# Shaping an antibody interface against a pectinesterase inhibitor domain

The starting design is an antibody Fv whose heavy and light chains sit against a largely helical surface of a pectinesterase inhibitor domain-containing protein from Escallonia.

Target sequence: MYVVGTATSAVPTTFIEGSCKVTRFPAVCVQSLSAQATAIGRDPQKLAQTSLFVSLARAKSTKLFMLQLAKLRGLRANEHAALKDCLDNMDDGVDRLRQSVREFEELVKAQGEDILWHKSNIATWVSSAMDSEETCKDGLNQPALDGKMKNSITTRIEDATKVTSNALAFLNTL

Starting design: VH: EVQLVESGGGLVQPGGSLRLSCAASGFDFSDSSMTWVRQAPGKGLEWVSVIKHYGFINYADSVKGRFTISRHNSKNTLFLQMNSLRAEDTAVYYCARKEGRIGLAVWGQGTTVTVSS VL: DIQMTQSPSSLSASVGDRVTITCRASQSVKNKLNWYQQKPGKAPKLLIFAASRLHTGAPSRFSGSGSGTDFTLTISSLQPEDFATYYCQQYYGGMPWTFGQGTKLEIK

In silico complex, binder last:
Amino acid sequence: MYVVGTATSAVPTTFIEGSCKVTRFPAVCVQSLSAQATAIGRDPQKLAQTSLFVSLARAKSTKLFMLQLAKLRGLRANEHAALKDCLDNMDDGVDRLRQSVREFEELVKAQGEDILWHKSNIATWVSSAMDSEETCKDGLNQPALDGKMKNSITTRIEDATKVTSNALAFLNTL
Amino acid sequence: EVQLVESGGGLVQPGGSLRLSCAASGFDFSDSSMTWVRQAPGKGLEWVSVIKHYGFINYADSVKGRFTISRHNSKNTLFLQMNSLRAEDTAVYYCARKEGRIGLAVWGQGTTVTVSS
Amino acid sequence: DIQMTQSPSSLSASVGDRVTITCRASQSVKNKLNWYQQKPGKAPKLLIFAASRLHTGAPSRFSGSGSGTDFTLTISSLQPEDFATYYCQQYYGGMPWTFGQGTKLEIK
Repeated sequence: MYVVGTATSAVPTTFIEGSCKVTRFPAVCVQSLSAQATAIGRDPQKLAQTSLFVSLARAKSTKLFMLQLAKLRGLRANEHAALKDCLDNMDDGVDRLRQSVREFEELVKAQGEDILWHKSNIATWVSSAMDSEETCKDGLNQPALDGKMKNSITTRIEDATKVTSNALAFLNTL
Repeated sequence: EVQLVESGGGLVQPGGSLRLSCAASGFDFSDSSMTWVRQAPGKGLEWVSVIKHYGFINYADSVKGRFTISRHNSKNTLFLQMNSLRAEDTAVYYCARKEGRIGLAVWGQGTTVTVSS
Repeated sequence: DIQMTQSPSSLSASVGDRVTITCRASQSVKNKLNWYQQKPGKAPKLLIFAASRLHTGAPSRFSGSGSGTDFTLTISSLQPEDFATYYCQQYYGGMPWTFGQGTKLEIK
């Protein structure tokens, strides 16, 4: 878990802290972005872009964690089935976040009304990624799956979803 | 016990306005994504608009700029403000709850909108 | 937008028949496809989600298959109450979600 990383300047961290107040998860927001404070500076567009990239990275990390769990030979049949379903949804979420990151590169180049069109596309795909992450988590919410596997995956999905929600909030303010 | 009830439909002239309401009960409305779907007489289903619990809103191209979806979470009510109505907006309008992995599992009974001179 | 095309547009069959309805997407929707049943004067009812998962309360004679662009709804032994119009709907990615044009199933 990153701590706030600026050693010599409060200004980049202050911008992140102030900006994170508009998000649903301000603490997660600050923690997820503070290592990127120098790159973000005081630029709202770089804040949104960086938050989207962090969201993609967290979703990919969660997917990789689940892929490693899927290789375990001690999983019960119901655990394997739930994990496979959750992985399919996380894969969809990663694809949508990757698509969003690529579209943001076009947003950066855009002018005039094209900016609104790119924002709308990105918001739509980020929202779809959140749906996929939530669907994965909801599929694990069964008493028969209670245990270490469910708990560890749920914690990671919740973190990824919070970061994704914060990225959407920043996009909406551009 | 889970229930959606639409109201506010009626006859309106082209260019007019209507506001549809959808009263929800039996579930946590504030944590639910809500959708409007319409069906013209003798025709198929057409998605109109969505409002997700985290604030994302989108519209079908055919209604963008004319319709506004909204919600009042403390009153468990979904709305569709329809302006600049056209004959092709004539339909039964359903509200539906989007359930993440399942899609549109809960539907209201529909309310009829007729746009006619 | 992702276009959804159903075939056939209408179908007549007898009680006890095996019925197959198809849905084609203009681009891959992976397994993000639902099937709905709608009886005259009623709201649609979810039958199948995620291409092949039977929704709670849907009769077990309904099944779904397919992925990517080609999907099938099957009724293994048609019953009189299955007279209805059936819609596929994609929910892949963001918006818009789109429905197929519908397949009207008539009982001979």

All structures and binding effects here are model predictions, and experiments might show otherwise. Numbering is sequential along each chain. Antibody residues are labelled heavy or light; all others belong to the target.

In CDR-H2, heavy Lys52 and heavy Tyr54 bond to Ser127 and Asp131. The tyrosine also packs against Met130 and Leu168, while heavy Phe56 covers Ala123, Thr124 and Ser127. Heavy Arg101 rests on Thr135, and light Lys30 and light Lys32 form salt bridges with Asp92. Each variant is made from, and compared with, the best design so far, called the parent.

## Heavy lysine 98 to phenylalanine, light arginine 53 to phenylalanine

The predicted effect of these substitutions is to strengthen binding. Heavy Phe98 only grazes Asp131, as the lysine does, and light position 53 has no lasting target contact with either side chain. The contacts do not explain the gain. Both substitutions pass into the new parent.

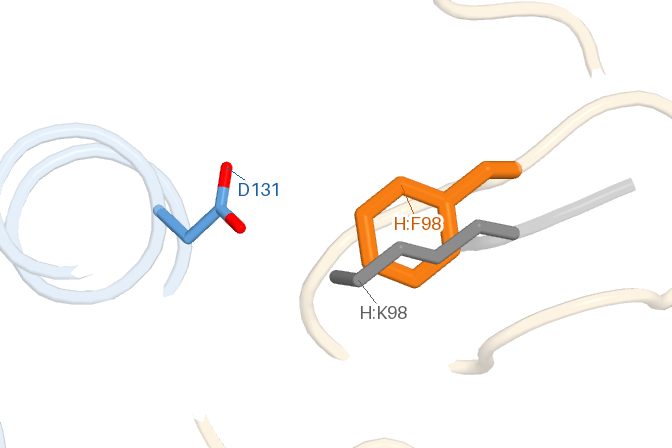
Heavy lysine 98 to phenylalanine beside Asp131, with the old side chain gray, the new one orange and target residues blue. Here and below, any dashes link polar atoms that lie close in one sampled model; the text counts only contacts that most of the models share.

## Heavy tyrosine 54 to arginine, heavy arginine 101 to valine

Where this pair is introduced, predicted affinity falls steeply. The variant cannot be placed reliably on the target. It gives up both the tyrosine, whose ring suits the nonpolar Met130 and Leu168, and an arginine that pairs with Asp85 in the parent. Either loss could be responsible.

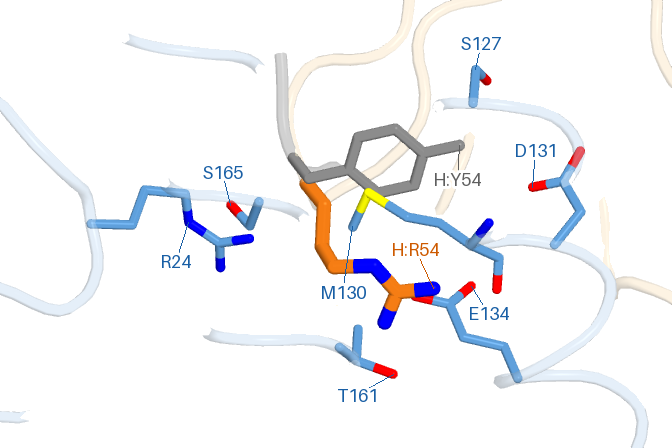
Heavy tyrosine 54 to arginine, laid onto the parent's pose near Ser127, Met130 and Asp131.

## Heavy glycine 100 to arginine

This variant is predicted to bind about as tightly as the parent, which is retained. The glycine makes a backbone hydrogen bond to Thr135. The arginine instead packs on Asp131 and Glu134 and forms salt bridges with Glu134 and Asp138. The cost of desolvating and ordering a flexible, charged side chain may cancel their benefit.

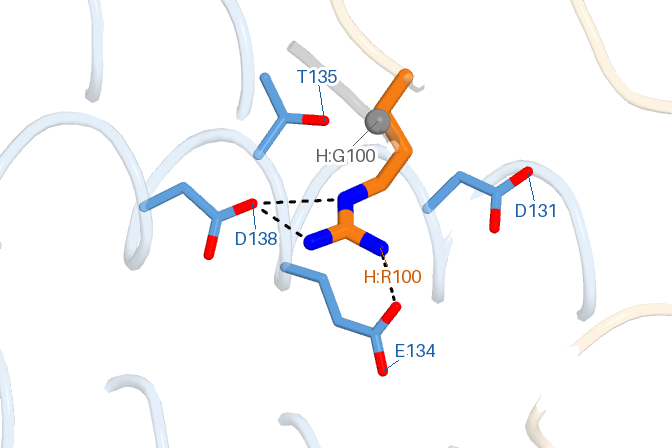
Heavy glycine 100 to arginine among Asp131, Glu134, Thr135 and Asp138.

## Heavy tyrosine 54 to tryptophan, heavy phenylalanine 56 to glycine

Compared with the parent, this variant shows a large predicted loss of affinity. No dependable binding arrangement emerges. Tryptophan is bulkier and lacks the tyrosine's hydrogen-bonding hydroxyl, while glycine removes the ring covering Ala123 and Thr124. Their effects cannot be separated.

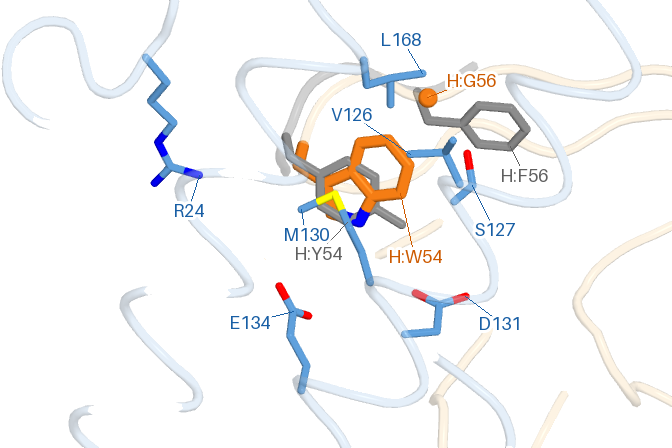
Heavy tyrosine 54 to tryptophan and heavy phenylalanine 56 to glycine, with Ser127, Met130 and Leu168.

## Heavy phenylalanine 56 to glutamate, light lysine 32 to asparagine

For this pair, predicted binding is much lower. The variant's position on the target is uncertain. Glutamate puts a charge where a ring packs on small, uncharged side chains, probably a poor match. Light Lys32 only brushes Asn89 and Thr135 in the parent, but its replacement may also contribute.

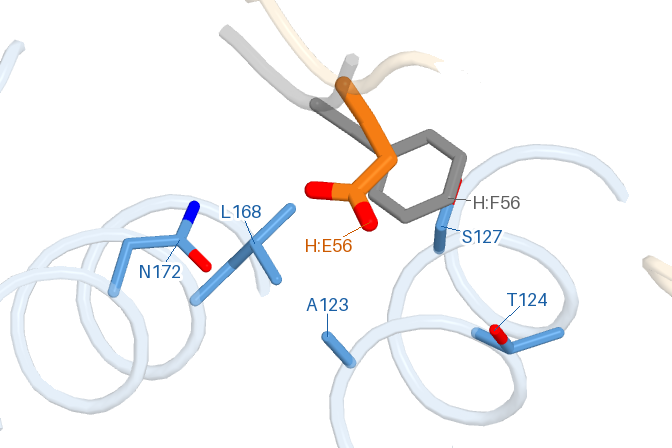
Heavy phenylalanine 56 to glutamate near Ala123, Thr124 and Ser127.

## Heavy histidine 53 to tryptophan, heavy phenylalanine 56 to threonine

Once these substitutions are introduced, the modelled interaction weakens sharply. Heavy Trp53 keeps the histidine's hydrogen bond to Glu134 and adds packing on Arg24, Phe25, Met130, Thr161 and Ser165. However, the antibody shifts, heavy Thr56 only skims Ser127 and Leu168, and heavy Lys52 loses its bond to Ser127. The new contacts apparently cannot compensate for the disturbed ones.

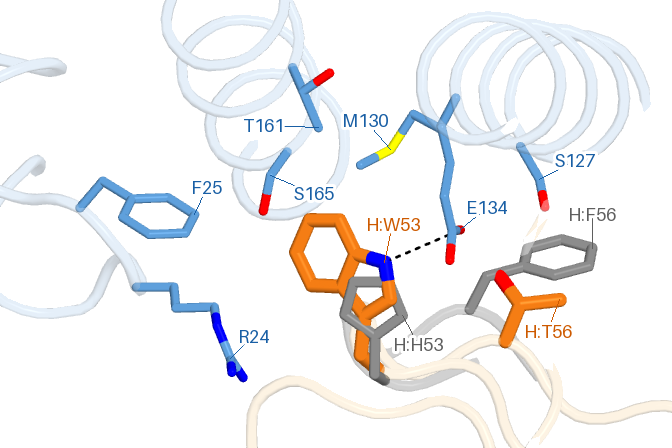
Heavy histidine 53 to tryptophan and heavy phenylalanine 56 to threonine, with Arg24, Phe25, Ser127 and Glu134.

## Heavy arginine 101 to tryptophan, light lysine 30 to arginine

Together, these substitutions are predicted to weaken binding. Heavy Trp101 extends the packing from Thr135 to Asp138 and Gly139 but forfeits the salt bridge with Asp85. Light Arg30 pairs with Asp88 as well as Asp92. Losing a positive charge beside acidic residues may outweigh these additions, though neither substitution is tested alone.

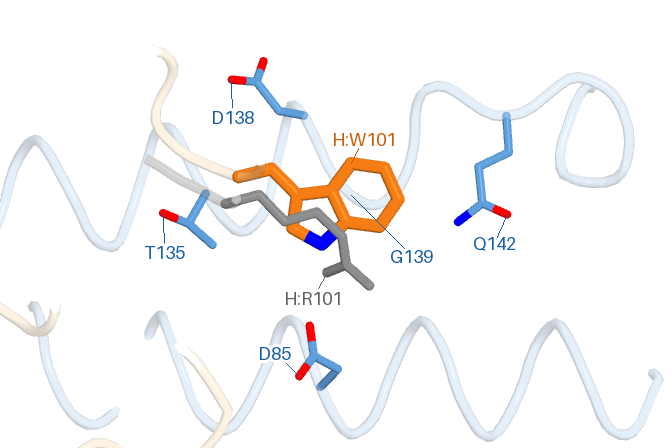
Heavy arginine 101 to tryptophan near Asp85, Thr135, Asp138 and Gly139.

## Heavy phenylalanine 56 to asparagine

With this single substitution, predicted affinity drops steeply. The variant has no reliable placement, and here the cause is isolated to one position. A small polar amide evidently cannot replace the broad nonpolar face that lies over Ala123, Thr124 and Ser127. Loss of that ring could also account for much of the decline in the earlier pairs that remove it.

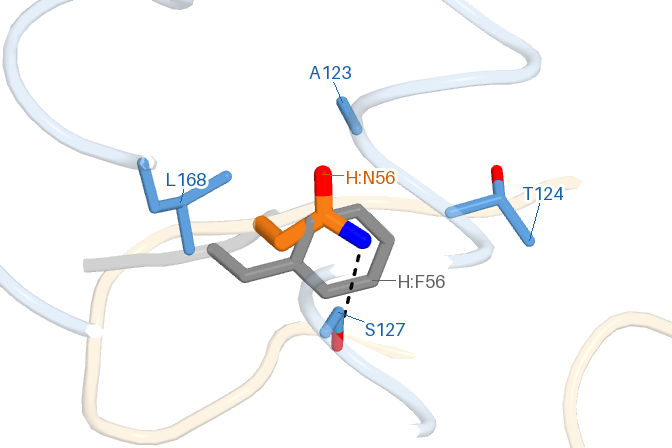
Heavy phenylalanine 56 to asparagine beside Ala123, Thr124, Ser127 and Leu168.

## Heavy histidine 53 to methionine, light lysine 30 to arginine

The resulting antibody is predicted to be a far looser binder than the parent. Heavy Met53 lacks the hydrogen bond to Glu134, while light Arg30 reaches Asp91, Asp92 and Asp95. The antibody moves, breaking the salt bridge from heavy Lys52 to Asp131 and the bonds from heavy Tyr54 to Ser127. These central contacts seem to matter more than added peripheral charge pairs.

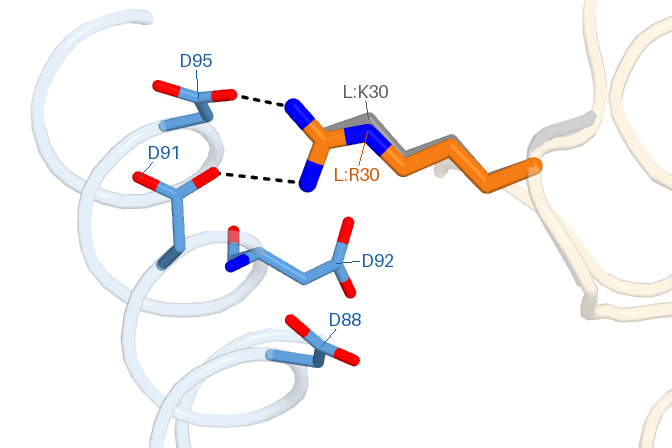
Light lysine 30 to arginine near Asp91, Asp92 and Asp95, with the parent laid onto the variant's pose.

## Heavy phenylalanine 98 to glycine, light lysine 32 to asparagine

Relative to the parent, this variant suffers a large loss of predicted affinity. Only faint contacts disappear, from heavy position 98 to Asp131 and from light position 32 to Thr135, and they do not explain so large an effect. Glycine may loosen CDR-H3, or the lysine's charge may matter near this acidic surface.

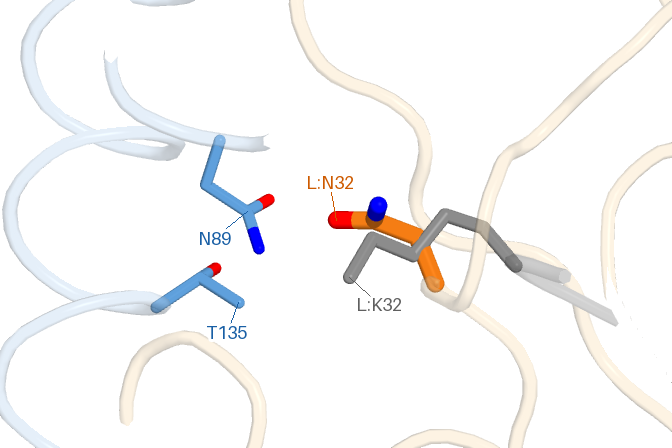
Light lysine 32 to asparagine beside Asn89 and Thr135.

## Heavy histidine 53 to tyrosine, light glycine 93 to histidine

For these substitutions, predicted binding is higher. Heavy Tyr53 preserves the hydrogen bond to Glu134 and adds packing on Glu134 and Arg24. Light His93 packs on Ser128, Asp131 and Ser132, where glycine makes little contact. Heavy Asp31 also gains a salt bridge with Arg24. Either ring may help by filling space while suiting polar neighbours, and both enter the new parent.

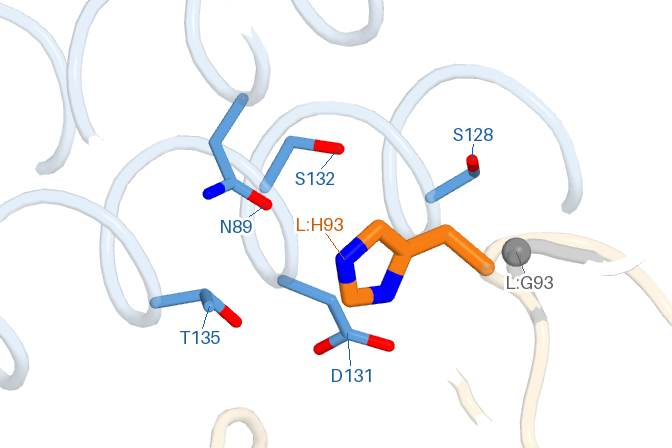
Light glycine 93 to histidine beside Ser128, Asp131 and Ser132.

## Heavy tyrosine 53 to phenylalanine, light lysine 30 to leucine

Once this pair is in place, the predicted interaction weakens greatly. Heavy Phe53 still packs on Arg24 but, having no hydroxyl, loses Glu134. Light Leu30 cannot form the salt bridge with Asp92. Each substitution removes the partner of a target carboxylate, so both plausibly contribute.

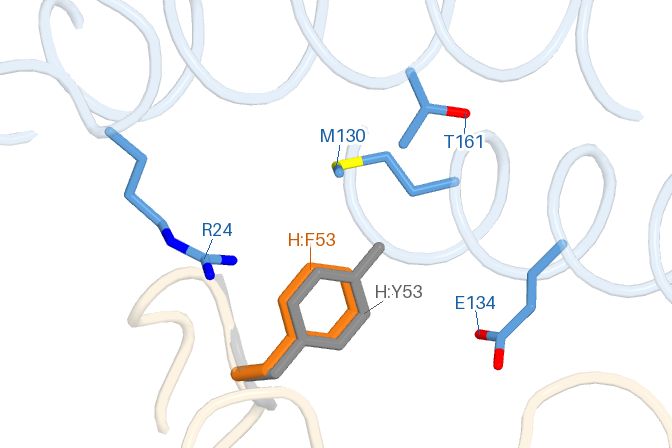
Heavy tyrosine 53 to phenylalanine near Arg24 and Glu134.

## Light histidine 93 to tyrosine, light tryptophan 97 to isoleucine

These substitutions are predicted to leave binding about as it is, and the parent stays. Light Tyr93 retains the histidine's packing, reaches Thr135 and makes hydrogen bonds to Asn89 and Ser128. Light position 97 makes no persistent target contact in either form. Either ring may serve at light position 93, unless the isoleucine masks a gain.

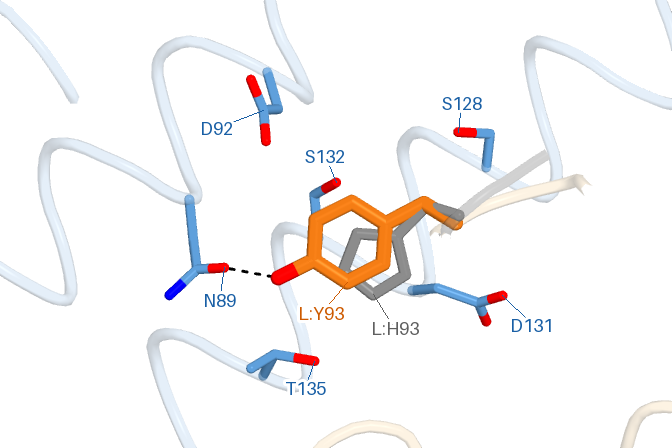
Light histidine 93 to tyrosine among Asn89, Ser128, Asp131, Ser132 and Thr135.

## Heavy phenylalanine 56 to tyrosine, heavy arginine 101 to glutamate

Where these substitutions are made, modelled affinity falls sharply. Heavy Tyr56 keeps the ring's packing and adds a hydrogen bond to Thr124. Heavy Glu101, however, retains little of the arginine's contact with Thr135, Asp138 and Gly139. Repulsion from Asp138 is the likelier cause, although the tyrosine cannot be cleared.

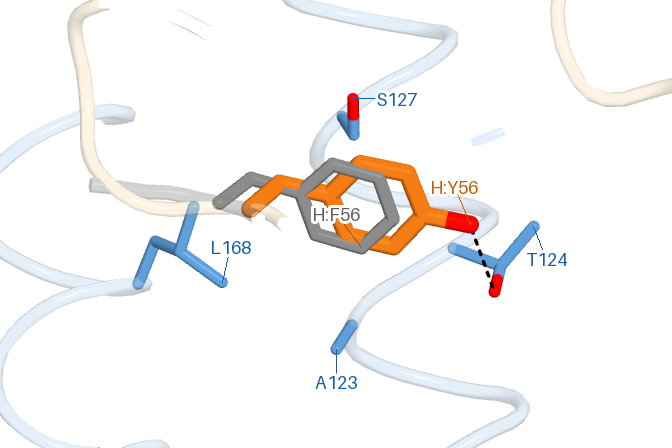
Heavy phenylalanine 56 to tyrosine over Ala123, Thr124 and Ser127.

## Heavy tyrosine 54 to serine, heavy phenylalanine 56 to histidine

This variant is expected to bind far more loosely than the parent. No trustworthy bound structure is obtained. Serine keeps a hydroxyl but is probably too short to reach Met130 and Leu168, and histidine is smaller and more polar than phenylalanine. Both changes reduce the nonpolar surface of CDR-H2.

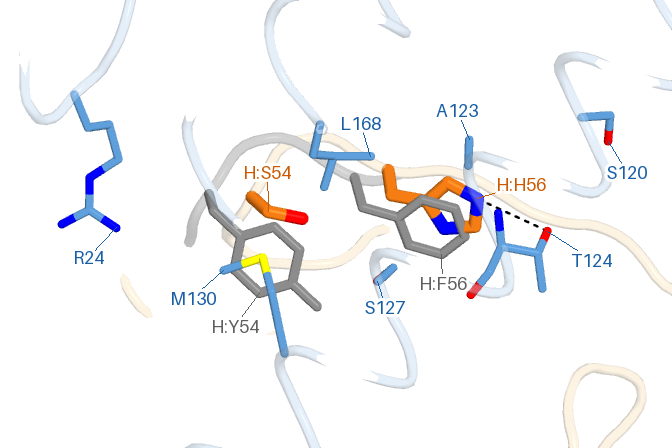
Heavy tyrosine 54 to serine and heavy phenylalanine 56 to histidine, with Ala123, Ser127, Met130 and Leu168.

## Heavy glycine 100 to alanine

Compared with the parent, the alanine variant shows a predicted gain in affinity. The backbone hydrogen bond to Thr135 survives, and the new methyl group packs on Asp131. Unlike arginine, tried here in an earlier parent, alanine adds contact while keeping that bond and bringing no charge to desolvate. It may also stiffen the loop. This variant becomes the parent.

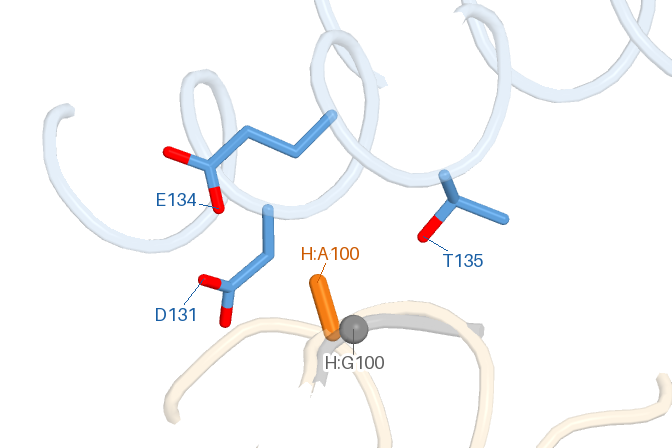
Heavy glycine 100 to alanine beside Asp131, Glu134 and Thr135.

## Heavy asparagine 58 to threonine, heavy arginine 101 to asparagine

For this pair, predicted binding is lower. Heavy Thr58 loses a marginal contact with Thr124. Heavy Asn101 still packs on Thr135 and Asp138 but no longer on Gly139, and it lacks the positive charge. Losing the arginine is a plausible cause, though the pairing leaves this unproven.

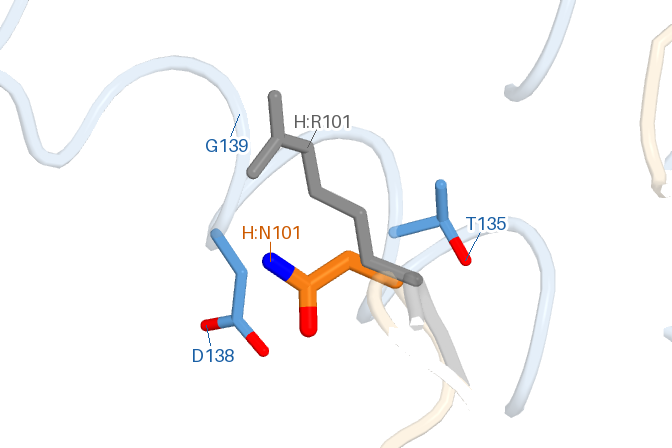
Heavy arginine 101 to asparagine near Thr135, Asp138 and Gly139.

## What the target asks of a binder

The best design carries heavy Tyr53, heavy Phe98, heavy Ala100, light Phe53 and light His93. Its interface is modelled with confidence, and it is predicted to bind far better than the start.

Final design: VH: EVQLVESGGGLVQPGGSLRLSCAASGFDFSDSSMTWVRQAPGKGLEWVSVIKYYGFINYADSVKGRFTISRHNSKNTLFLQMNSLRAEDTAVYYCARFEARIGLAVWGQGTTVTVSS VL: DIQMTQSPSSLSASVGDRVTITCRASQSVKNKLNWYQQKPGKAPKLLIFAASFLHTGAPSRFSGSGSGTDFTLTISSLQPEDFATYYCQQYYHGMPWTFGQGTKLEIK

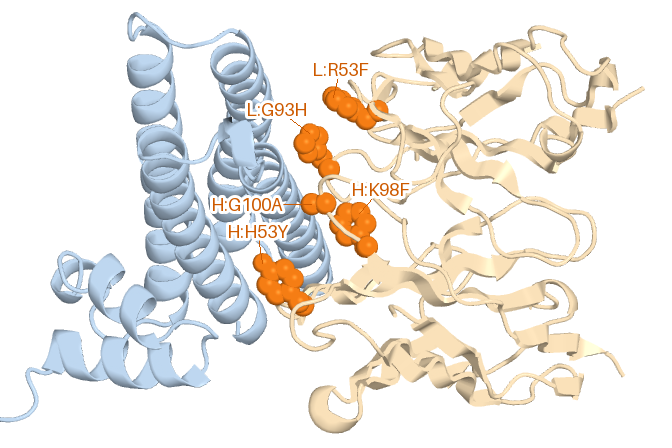
The final complex, with the target pale blue, the binder pale orange and side chains that differ from the start as orange spheres.

The predictions favor an aromatic core in CDR-H2. Heavy Phe56 over Ala123, Thr124 and Ser127 has the clearest support. Beside it, heavy Tyr54 supplies a ring for Met130 and Leu168 and a hydrogen bond to Ser127, while heavy Tyr53 packs on Arg24 and bonds to Glu134.

Around this core, they favor positive side chains facing acidic residues: heavy Lys52 at Asp131, heavy Arg101 near Asp138 and light Lys30 at Asp92. Close packing also appears useful, from a small alanine at heavy position 100, phenylalanine at heavy position 98 and a polar ring at light position 93, though only the alanine is tested alone.

They disfavor small or polar replacements for heavy Phe56, a negative charge near Asp138, removing the partners of Glu134 and Asp92, and extra contacts gained by displacing CDR-H2 from Ser127 and Asp131.